Engineer: This site mixes charged side chains, nonpolar ones and backbone groups across a helical stretch and the loops beside it. An antibody has to cover the greasy parts without leaving the polar ones stranded. The target is a rhodanese domain-containing protein from Sordariomycetes, and the binder is an antibody Fv.

Target sequence: MATIGSLERVSAASLSQILLGAKERAASGDPTIAIIDVRDDDYIGGHIKGSVNVPSRTLDAMLPTLVRQLQDKETVVFHCALSQQRGPAAALRYIREKEAVERAAAEKKEAAAGADGVDQEGGGGGGGGGGGDGKVQKVVVLDRGFVGWQEVYGTDERLTEGYRKELWEDGYQG

Starting heavy-chain and light-chain sequences: VH: QVQLVQSGAEVAKPGTSVKLSCKASGYSIFDFWYQWVKQRPGQGLEWIGTILAGRNLPGYAQKFQGKATLTADKSSKTVYMHLSSLASEDSAVYYCARDSEDSRSGFAYWGQGTSVTVSS VL: DIVMTQSHLSMSTSLGDPVSITCKASQDVGDDVAWYQQKPGQSPRRLIYSASSRAIGVPDRFTGSGAGTDFTFTISSVQAEDLAVYYCQQYYSSPFTFGGGTKLEIK

Backbone model:
Amino acid sequence: MATIGSLERVSAASLSQILLGAKERAASGDPTIAIIDVRDDDYIGGHIKGSVNVPSRTLDAMLPTLVRQLQDKETVVFHCALSQQRGPAAALRYIREKEAVERAAAEKKEAAAGADGVDQEGGGGGGGGGGGDGKVQKVVVLDRGFVGWQEVYGTDERLTEGYRKELWEDGYQG
Amino acid sequence: QVQLVQSGAEVAKPGTSVKLSCKASGYSIFDFWYQWVKQRPGQGLEWIGTILAGRNLPGYAQKFQGKATLTADKSSKTVYMHLSSLASEDSAVYYCARDSEDSRSGFAYWGQGTSVTVSS
Amino acid sequence: DIVMTQSHLSMSTSLGDPVSITCKASQDVGDDVAWYQQKPGQSPRRLIYSASSRAIGVPDRFTGSGAGTDFTFTISSVQAEDLAVYYCQQYYSSPFTFGGGTKLEIK
Repeated sequence: MATIGSLERVSAASLSQILLGAKERAASGDPTIAIIDVRDDDYIGGHIKGSVNVPSRTLDAMLPTLVRQLQDKETVVFHCALSQQRGPAAALRYIREKEAVERAAAEKKEAAAGADGVDQEGGGGGGGGGGGDGKVQKVVVLDRGFVGWQEVYGTDERLTEGYRKELWEDGYQG
Repeated sequence: QVQLVQSGAEVAKPGTSVKLSCKASGYSIFDFWYQWVKQRPGQGLEWIGTILAGRNLPGYAQKFQGKATLTADKSSKTVYMHLSSLASEDSAVYYCARDSEDSRSGFAYWGQGTSVTVSS
Repeated sequence: DIVMTQSHLSMSTSLGDPVSITCKASQDVGDDVAWYQQKPGQSPRRLIYSASSRAIGVPDRFTGSGAGTDFTFTISSVQAEDLAVYYCQQYYSSPFTFGGGTKLEIK
């Protein structure tokens, strides 16, 4: 079971390399990574290029859509300003929504198998489920959030959009 | 100045569906959050859901999951709400609204409303 | 869901008198509260946002105050055109819920 403490984190340096590699693949196909920035009224001074702002205040309504629309992504990255509260919480809630959707689908599949008259009378139990390896989507948090990102990549126009250097010169005031 | 113009009144039979539209005009940053609000006759305002129009990313109040579907078309600057499996309780005026430009100041702009009447 | 409660379905006042309408949130919503006016047959109009900020073009007789869970909307001197239903709304966390509304009437 995923918890705040068990969430995987990615560094800005690692994410930058993933994004630069994805840009080259996007010239020949679609990117496999999504970045969800959950900043609310502190969504200022720039953002990671290609990211989508889904304010944390909207998440209860947005989580089912995000799970469905992002299901084909290999990696989903969540962050806020510092990735200490809102970013990790969003990632955990996304994981739990995914698990709920997957559990509901598995239960429907079991009910349909029984209803179709498939005689799997389970004294013996139908050993393991499908053996194939579907890719497991990685859900990670950008360590240090946008504040950490902009310290290194704020001025890099390949990676950051809408950067306002003057807003960051006195440090984060959030 | 932003104006939201909604489609005309609808009369529909139970079990059918309708699709309502909300066209943004005027000062026109379309990639903002749009809202849909229901008001039954003589009753208050009820939030249905939201959509980030430029990204076509909708979200819904739990009560409206499966009832309402929100979409957006950037080229026509129009957001849509599809209501499925219409029943008498779906008879209402439906408003679209848009957040303020800073997305921090409530629902700044409202359409004129679209009346939906579900009758046999 | 955050419940926004307006304790009075209607309030009566005389022209020129002040009136205050209250709204309570079921949890702390900071100042993420707006007030809307809806006249008969019309769409809502935002009057107040961020609990106390007046929207552009709204007369200064309309004010709002409060933070956390307790919010007040005040008309300092009621005019004939102020007869409407007034709604509070929180936009702190979705679903962005409205109060039940308070109808302002003339004695």

Analyst: Every structure and effect here is computed rather than measured, with effects taken from comparing how the modelled interfaces score. Numbering runs sequentially along each chain, not by an antibody scheme. The site covers target D41, the loop from S51 to P55, and helical residues from R57 to Q69. Each variant is compared with the parent sequence, meaning the best design so far.

Engineer: What does heavy-chain S103T do in CDR-H3?

Analyst: It is predicted to be harmless, with no real gain. The serine's backbone hydrogen bonds to target R57, while the threonine loses that bond and only grazes target D41. The bond therefore seems dispensable. The parent sequence stays.

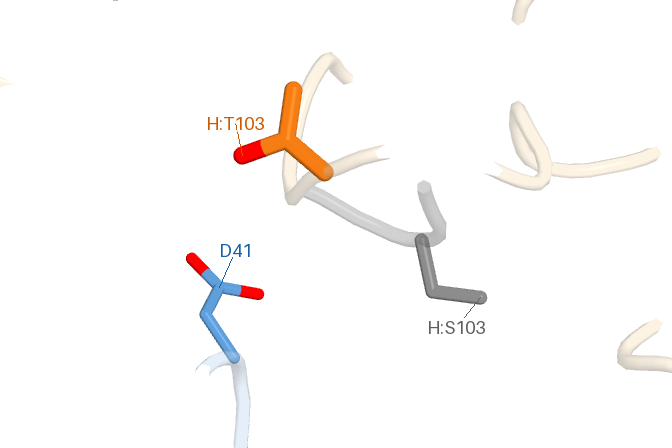
Heavy-chain S103T near target D41, with the old binder laid onto the new pose, the old side chain gray, the new one orange and the target blue. Each close-up shows one of several predicted models, with close polar atoms joined by dashes; a bond that most other predictions lack is treated as absent in the text.

Engineer: And heavy-chain L52T, in CDR-H2?

Analyst: The predicted effect is negative, so leucine stays. It brushes target N53, whereas threonine makes no steady contact. So faint a contact explains little, though the shorter, more polar side chain may support the loop less well.

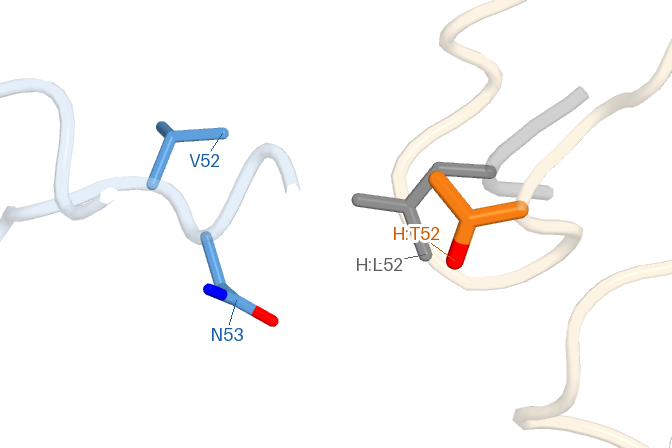
Heavy-chain L52T beside target V52 and N53.

Engineer: How does heavy-chain D99N fare in CDR-H3?

Analyst: It is far inferior by the score and is dropped. The aspartate has no steady target contact in the parent sequence, and the variant cannot be placed with confidence, so contacts do not explain the loss. Asparagine keeps the size but removes the negative charge, which suggests that the carboxylate matters for loop shape or electrostatics.

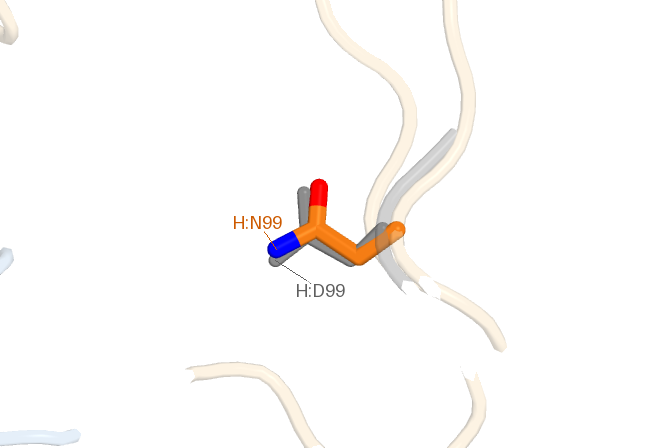
Heavy-chain D99N laid onto the parent's pose, with no target residue close enough to draw.

Engineer: What about heavy-chain G59S, in CDR-H2?

Analyst: That is predicted to be very harmful. The glycine lies lightly against target A61, M62 and T65, and with serine no reliable pose emerges. There may be no room for a side chain so near the helix. Glycine remains.

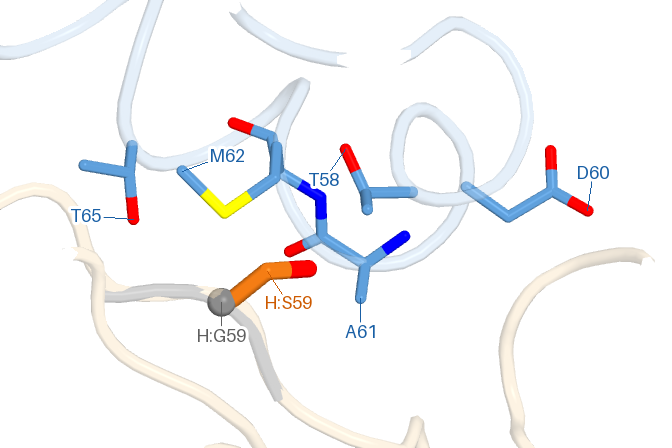
Heavy-chain G59S laid onto the parent's pose, near target A61, M62 and T65.

Engineer: What happens with heavy-chain G59M?

Analyst: The predicted effect is strongly negative, and the variant is discarded. Glycine's light contact with the helix gives way to an uncertain pose. Flexible, nonpolar methionine might suit the neighbouring target M62, so its loss suggests that serine's polarity is not the main trouble.

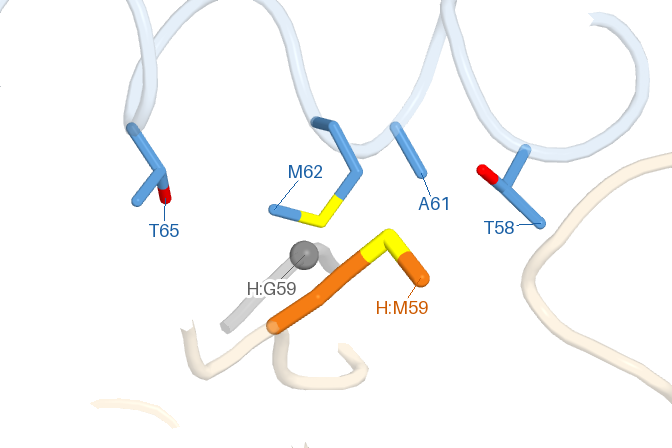
Heavy-chain G59M with target T58, A61, M62 and T65.

Engineer: And an aromatic ring there, heavy-chain G59Y?

Analyst: By the score it is far inferior, so glycine is kept. Again the model finds no dependable arrangement. A large, rigid ring probably cannot fit where glycine just reaches the helix.

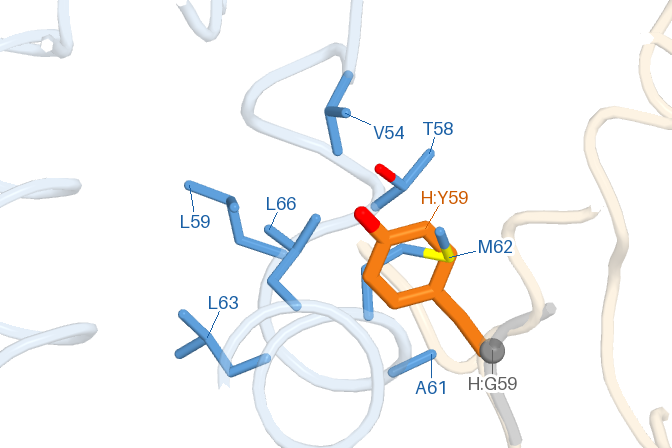
Heavy-chain G59Y laid onto the parent's pose, among target residues including V54, T58, M62 and L66.

Engineer: What comes of light-chain S94R, in CDR-L3?

Analyst: It is predicted to be severely harmful and is set aside. The serine pairs backbone to backbone with target R57, hydrogen bonds to the backbone of target R57, T58 and A61, and rests against T58. Arginine leaves the pose unresolved. It is probably too long for a spot where a small hydroxyl fits, and it brings positive charge near target R57.

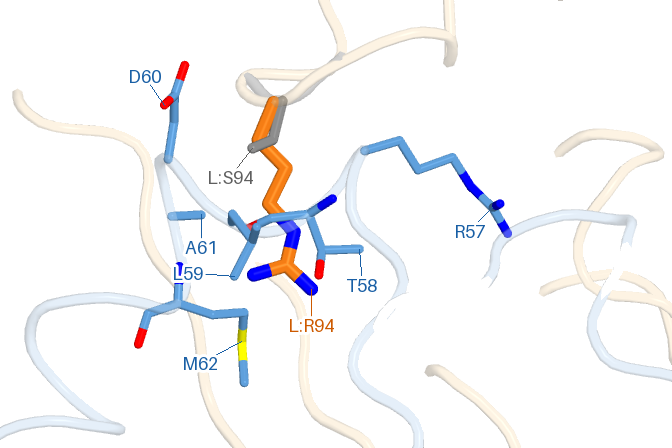
Light-chain S94R laid onto the parent's pose, beside target R57 through M62.

Engineer: How about heavy-chain P58G, in CDR-H2?

Analyst: This variant is inferior by the score. Glycine keeps the backbone hydrogen bond to target T65 but loses proline's packing against it. Heavy-chain L57 gains contact with target L66, while heavy-chain R55 loses its bond to the backbone of target S51. Proline, which stays, plausibly both covers the threonine and holds the loop in shape.

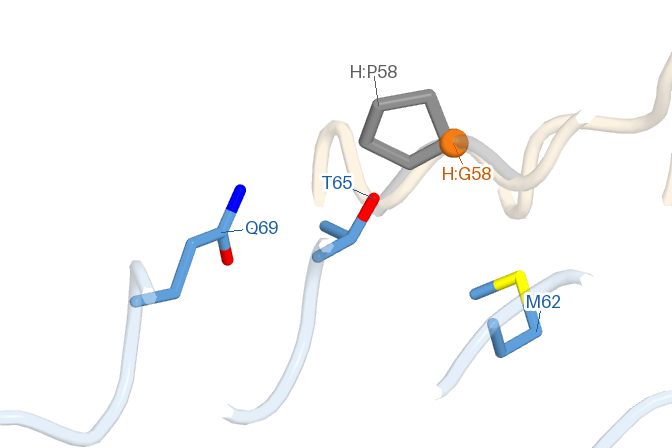
Heavy-chain P58G facing target M62, T65 and Q69.

Engineer: What does the neighbouring heavy-chain L57G do?

Analyst: Its predicted effect is strongly negative, and it is not kept. Leucine skims target V52, M62, T65 and Q69. With glycine, only a faint touch on V52 survives and the antibody sits differently. Light as its contacts are, the leucine may help set the orientation.

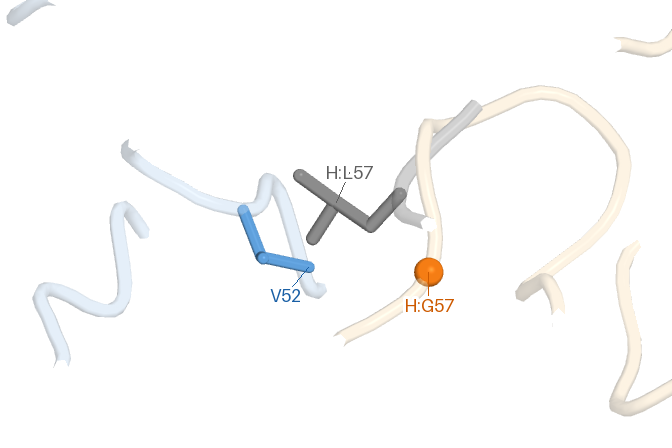
Heavy-chain L57G near target V52, with the old binder laid onto the new pose.

Engineer: Back in CDR-H3, what about heavy-chain S103N?

Analyst: The predicted effect is neutral, leaving the parent sequence unchanged. Asparagine retains serine's backbone hydrogen bond to target R57. Since threonine loses that bond and fares about the same, this position appears tolerant of small polar residues.

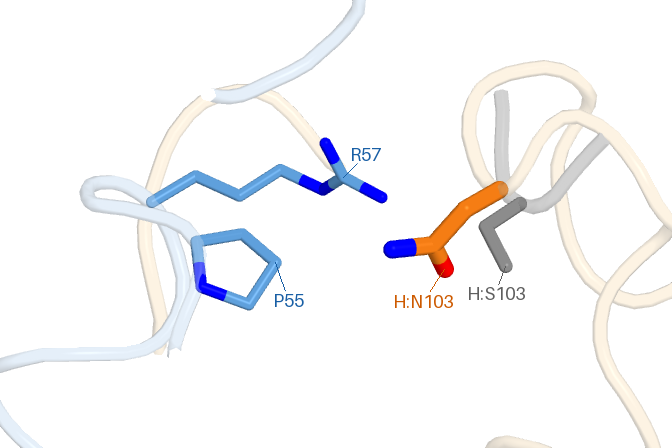
Heavy-chain S103N with target P55 and R57.

Engineer: And light-chain Y92D, in CDR-L3?

Analyst: It is predicted to be helpful, and the variant becomes the parent sequence. Tyrosine and aspartate both only graze target R57, so no new contact accounts for the gain. One reasonable inference is that a negative charge complements the arginine from a distance.

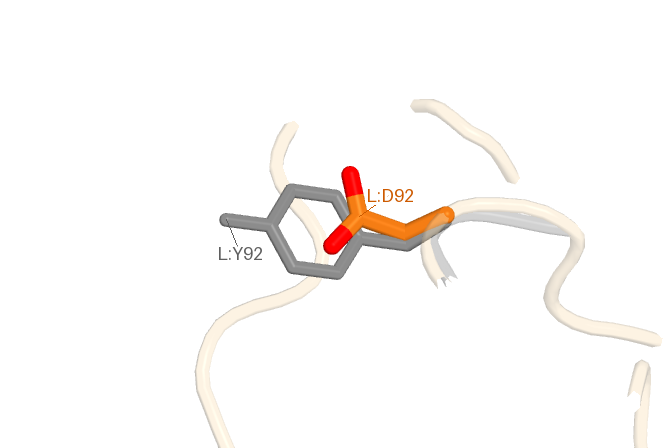
Light-chain Y92D, with no target residue near enough to be shown.

Engineer: On that background, how does heavy-chain L57R fare?

Analyst: It is far inferior by the score, so leucine remains. Its light contacts with target V52, M62, T65 and Q69 give way to a pose too uncertain to interpret. Arginine puts a charge against a partly nonpolar patch. Together with the glycine result, this suggests a need for moderate hydrophobic bulk.

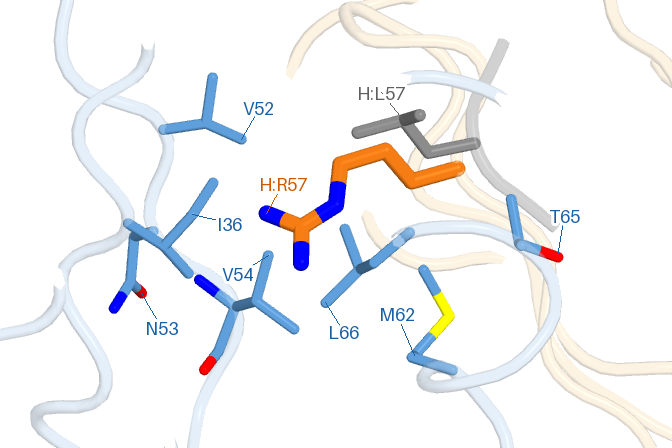
Heavy-chain L57R laid onto the parent's pose, near target residues including V52, M62, T65 and L66.

Engineer: What is the effect of heavy-chain G59A?

Analyst: The predicted effect is strongly negative, and glycine stays. It now grazes target A61 and M62, and even an added methyl group leaves no trustworthy pose. All the replacements fit one inference: the position needs glycine's lack of a side chain, or a backbone conformation that glycine adopts most easily.

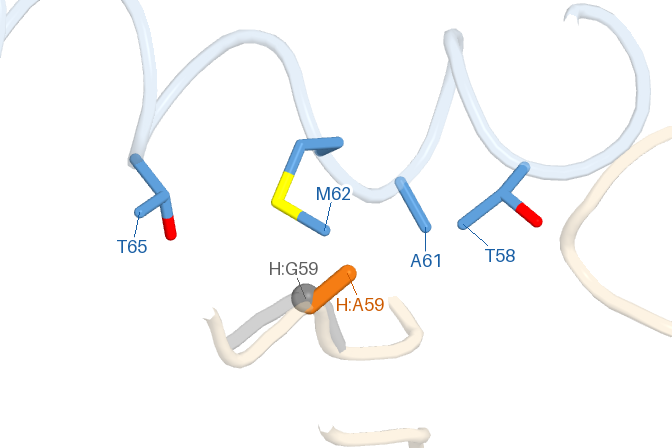
Heavy-chain G59A with target T58, A61, M62 and T65.

Engineer: What about light-chain D92L?

Analyst: This substitution is predicted to be very harmful, so aspartate carries forward. Both residues make only marginal contact with target R57, which leaves the drop unexplained by contacts. Aspartate outperforming both tyrosine and leucine is consistent with a preference for negative charge.

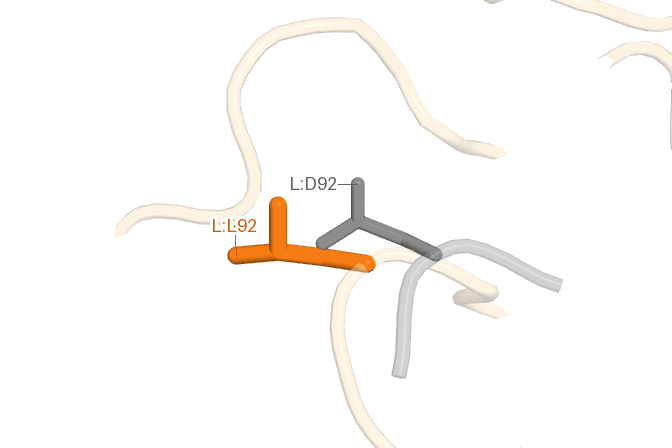
Light-chain D92L, with no target residue within drawing range.

Engineer: How does heavy-chain W33Y do, in CDR-H1?

Analyst: It is superior by the score and joins the parent sequence. Tryptophan lies against target P55 and M62. Tyrosine keeps the P55 contact, gives up M62, and adds a hydrogen bond to the backbone of target N53. Meanwhile, heavy-chain L57 settles against target M62 and L66. The smaller ring may let the leucine close in while its hydroxyl reaches the target loop.

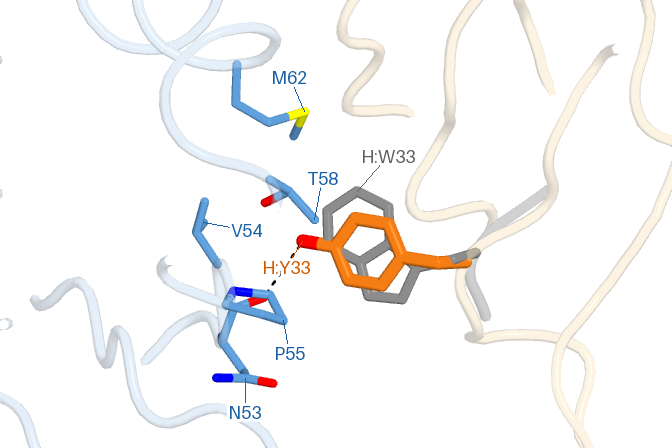
Heavy-chain W33Y with target N53, V54, P55, T58 and M62.

Engineer: And light-chain S94Q?

Analyst: The predicted effect is strongly negative, so serine is retained. Its hydrogen bonds to the backbone of target R57, T58 and A61 give way to a complex that cannot be modelled confidently. Glutamine is polar and uncharged yet suffers as arginine does, which points to length as the likely shared problem.

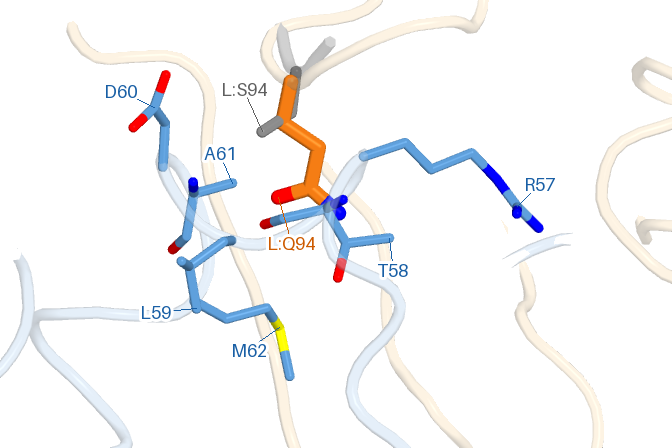
Light-chain S94Q laid onto the parent's pose, beside target R57 through M62.

Engineer: Which design comes out best overall?

Analyst: The one carrying light-chain Y92D + heavy-chain W33Y. It is far superior to the start by the score, and its interface is predicted with confidence. In that model, heavy-chain D99 also forms a salt bridge with target R57, which may help explain the earlier cost of removing its charge.

Final sequences: VH: QVQLVQSGAEVAKPGTSVKLSCKASGYSIFDFYYQWVKQRPGQGLEWIGTILAGRNLPGYAQKFQGKATLTADKSSKTVYMHLSSLASEDSAVYYCARDSEDSRSGFAYWGQGTSVTVSS VL: DIVMTQSHLSMSTSLGDPVSITCKASQDVGDDVAWYQQKPGQSPRRLIYSASSRAIGVPDRFTGSGAGTDFTFTISSVQAEDLAVYYCQQYDSSPFTFGGGTKLEIK

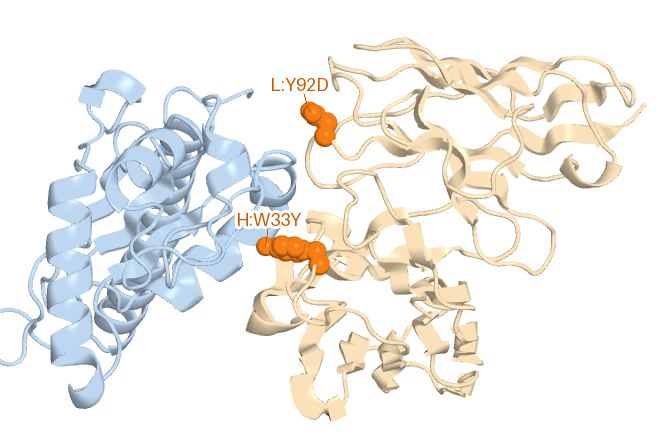
The whole final complex, with the target pale blue, the binder pale orange and the side chains that differ from the start as orange spheres.

Engineer: So what does this target want from a binder?

Analyst: Around target R57, the predictions favor negative charge at heavy-chain D99 and light-chain D92, with light-chain F96 lying against target R57 and T58 and a small hydroxyl at light-chain S94 meeting the backbone. Along the helix, they favor hydrophobic heavy-chain L57 over target M62, T65 and L66, proline at heavy-chain 58 against T65, and glycine at heavy-chain 59. Heavy-chain W47 and the backbone of heavy-chain Y60 meet target A61, though neither is varied.

At the target's loops, they favor tyrosine at heavy-chain 33, covering P55 and bonding to the N53 backbone, and leucine over threonine at heavy-chain 52. Heavy-chain R55 reaches target S51 and V52, heavy-chain R104 rests on target D41, and heavy-chain 103 accepts serine, threonine or asparagine. The predictions argue most strongly against adding a side chain at heavy-chain 59, lengthening light-chain 94, stripping or charging heavy-chain 57, and replacing either aspartate near target R57 with the neutral residues tried.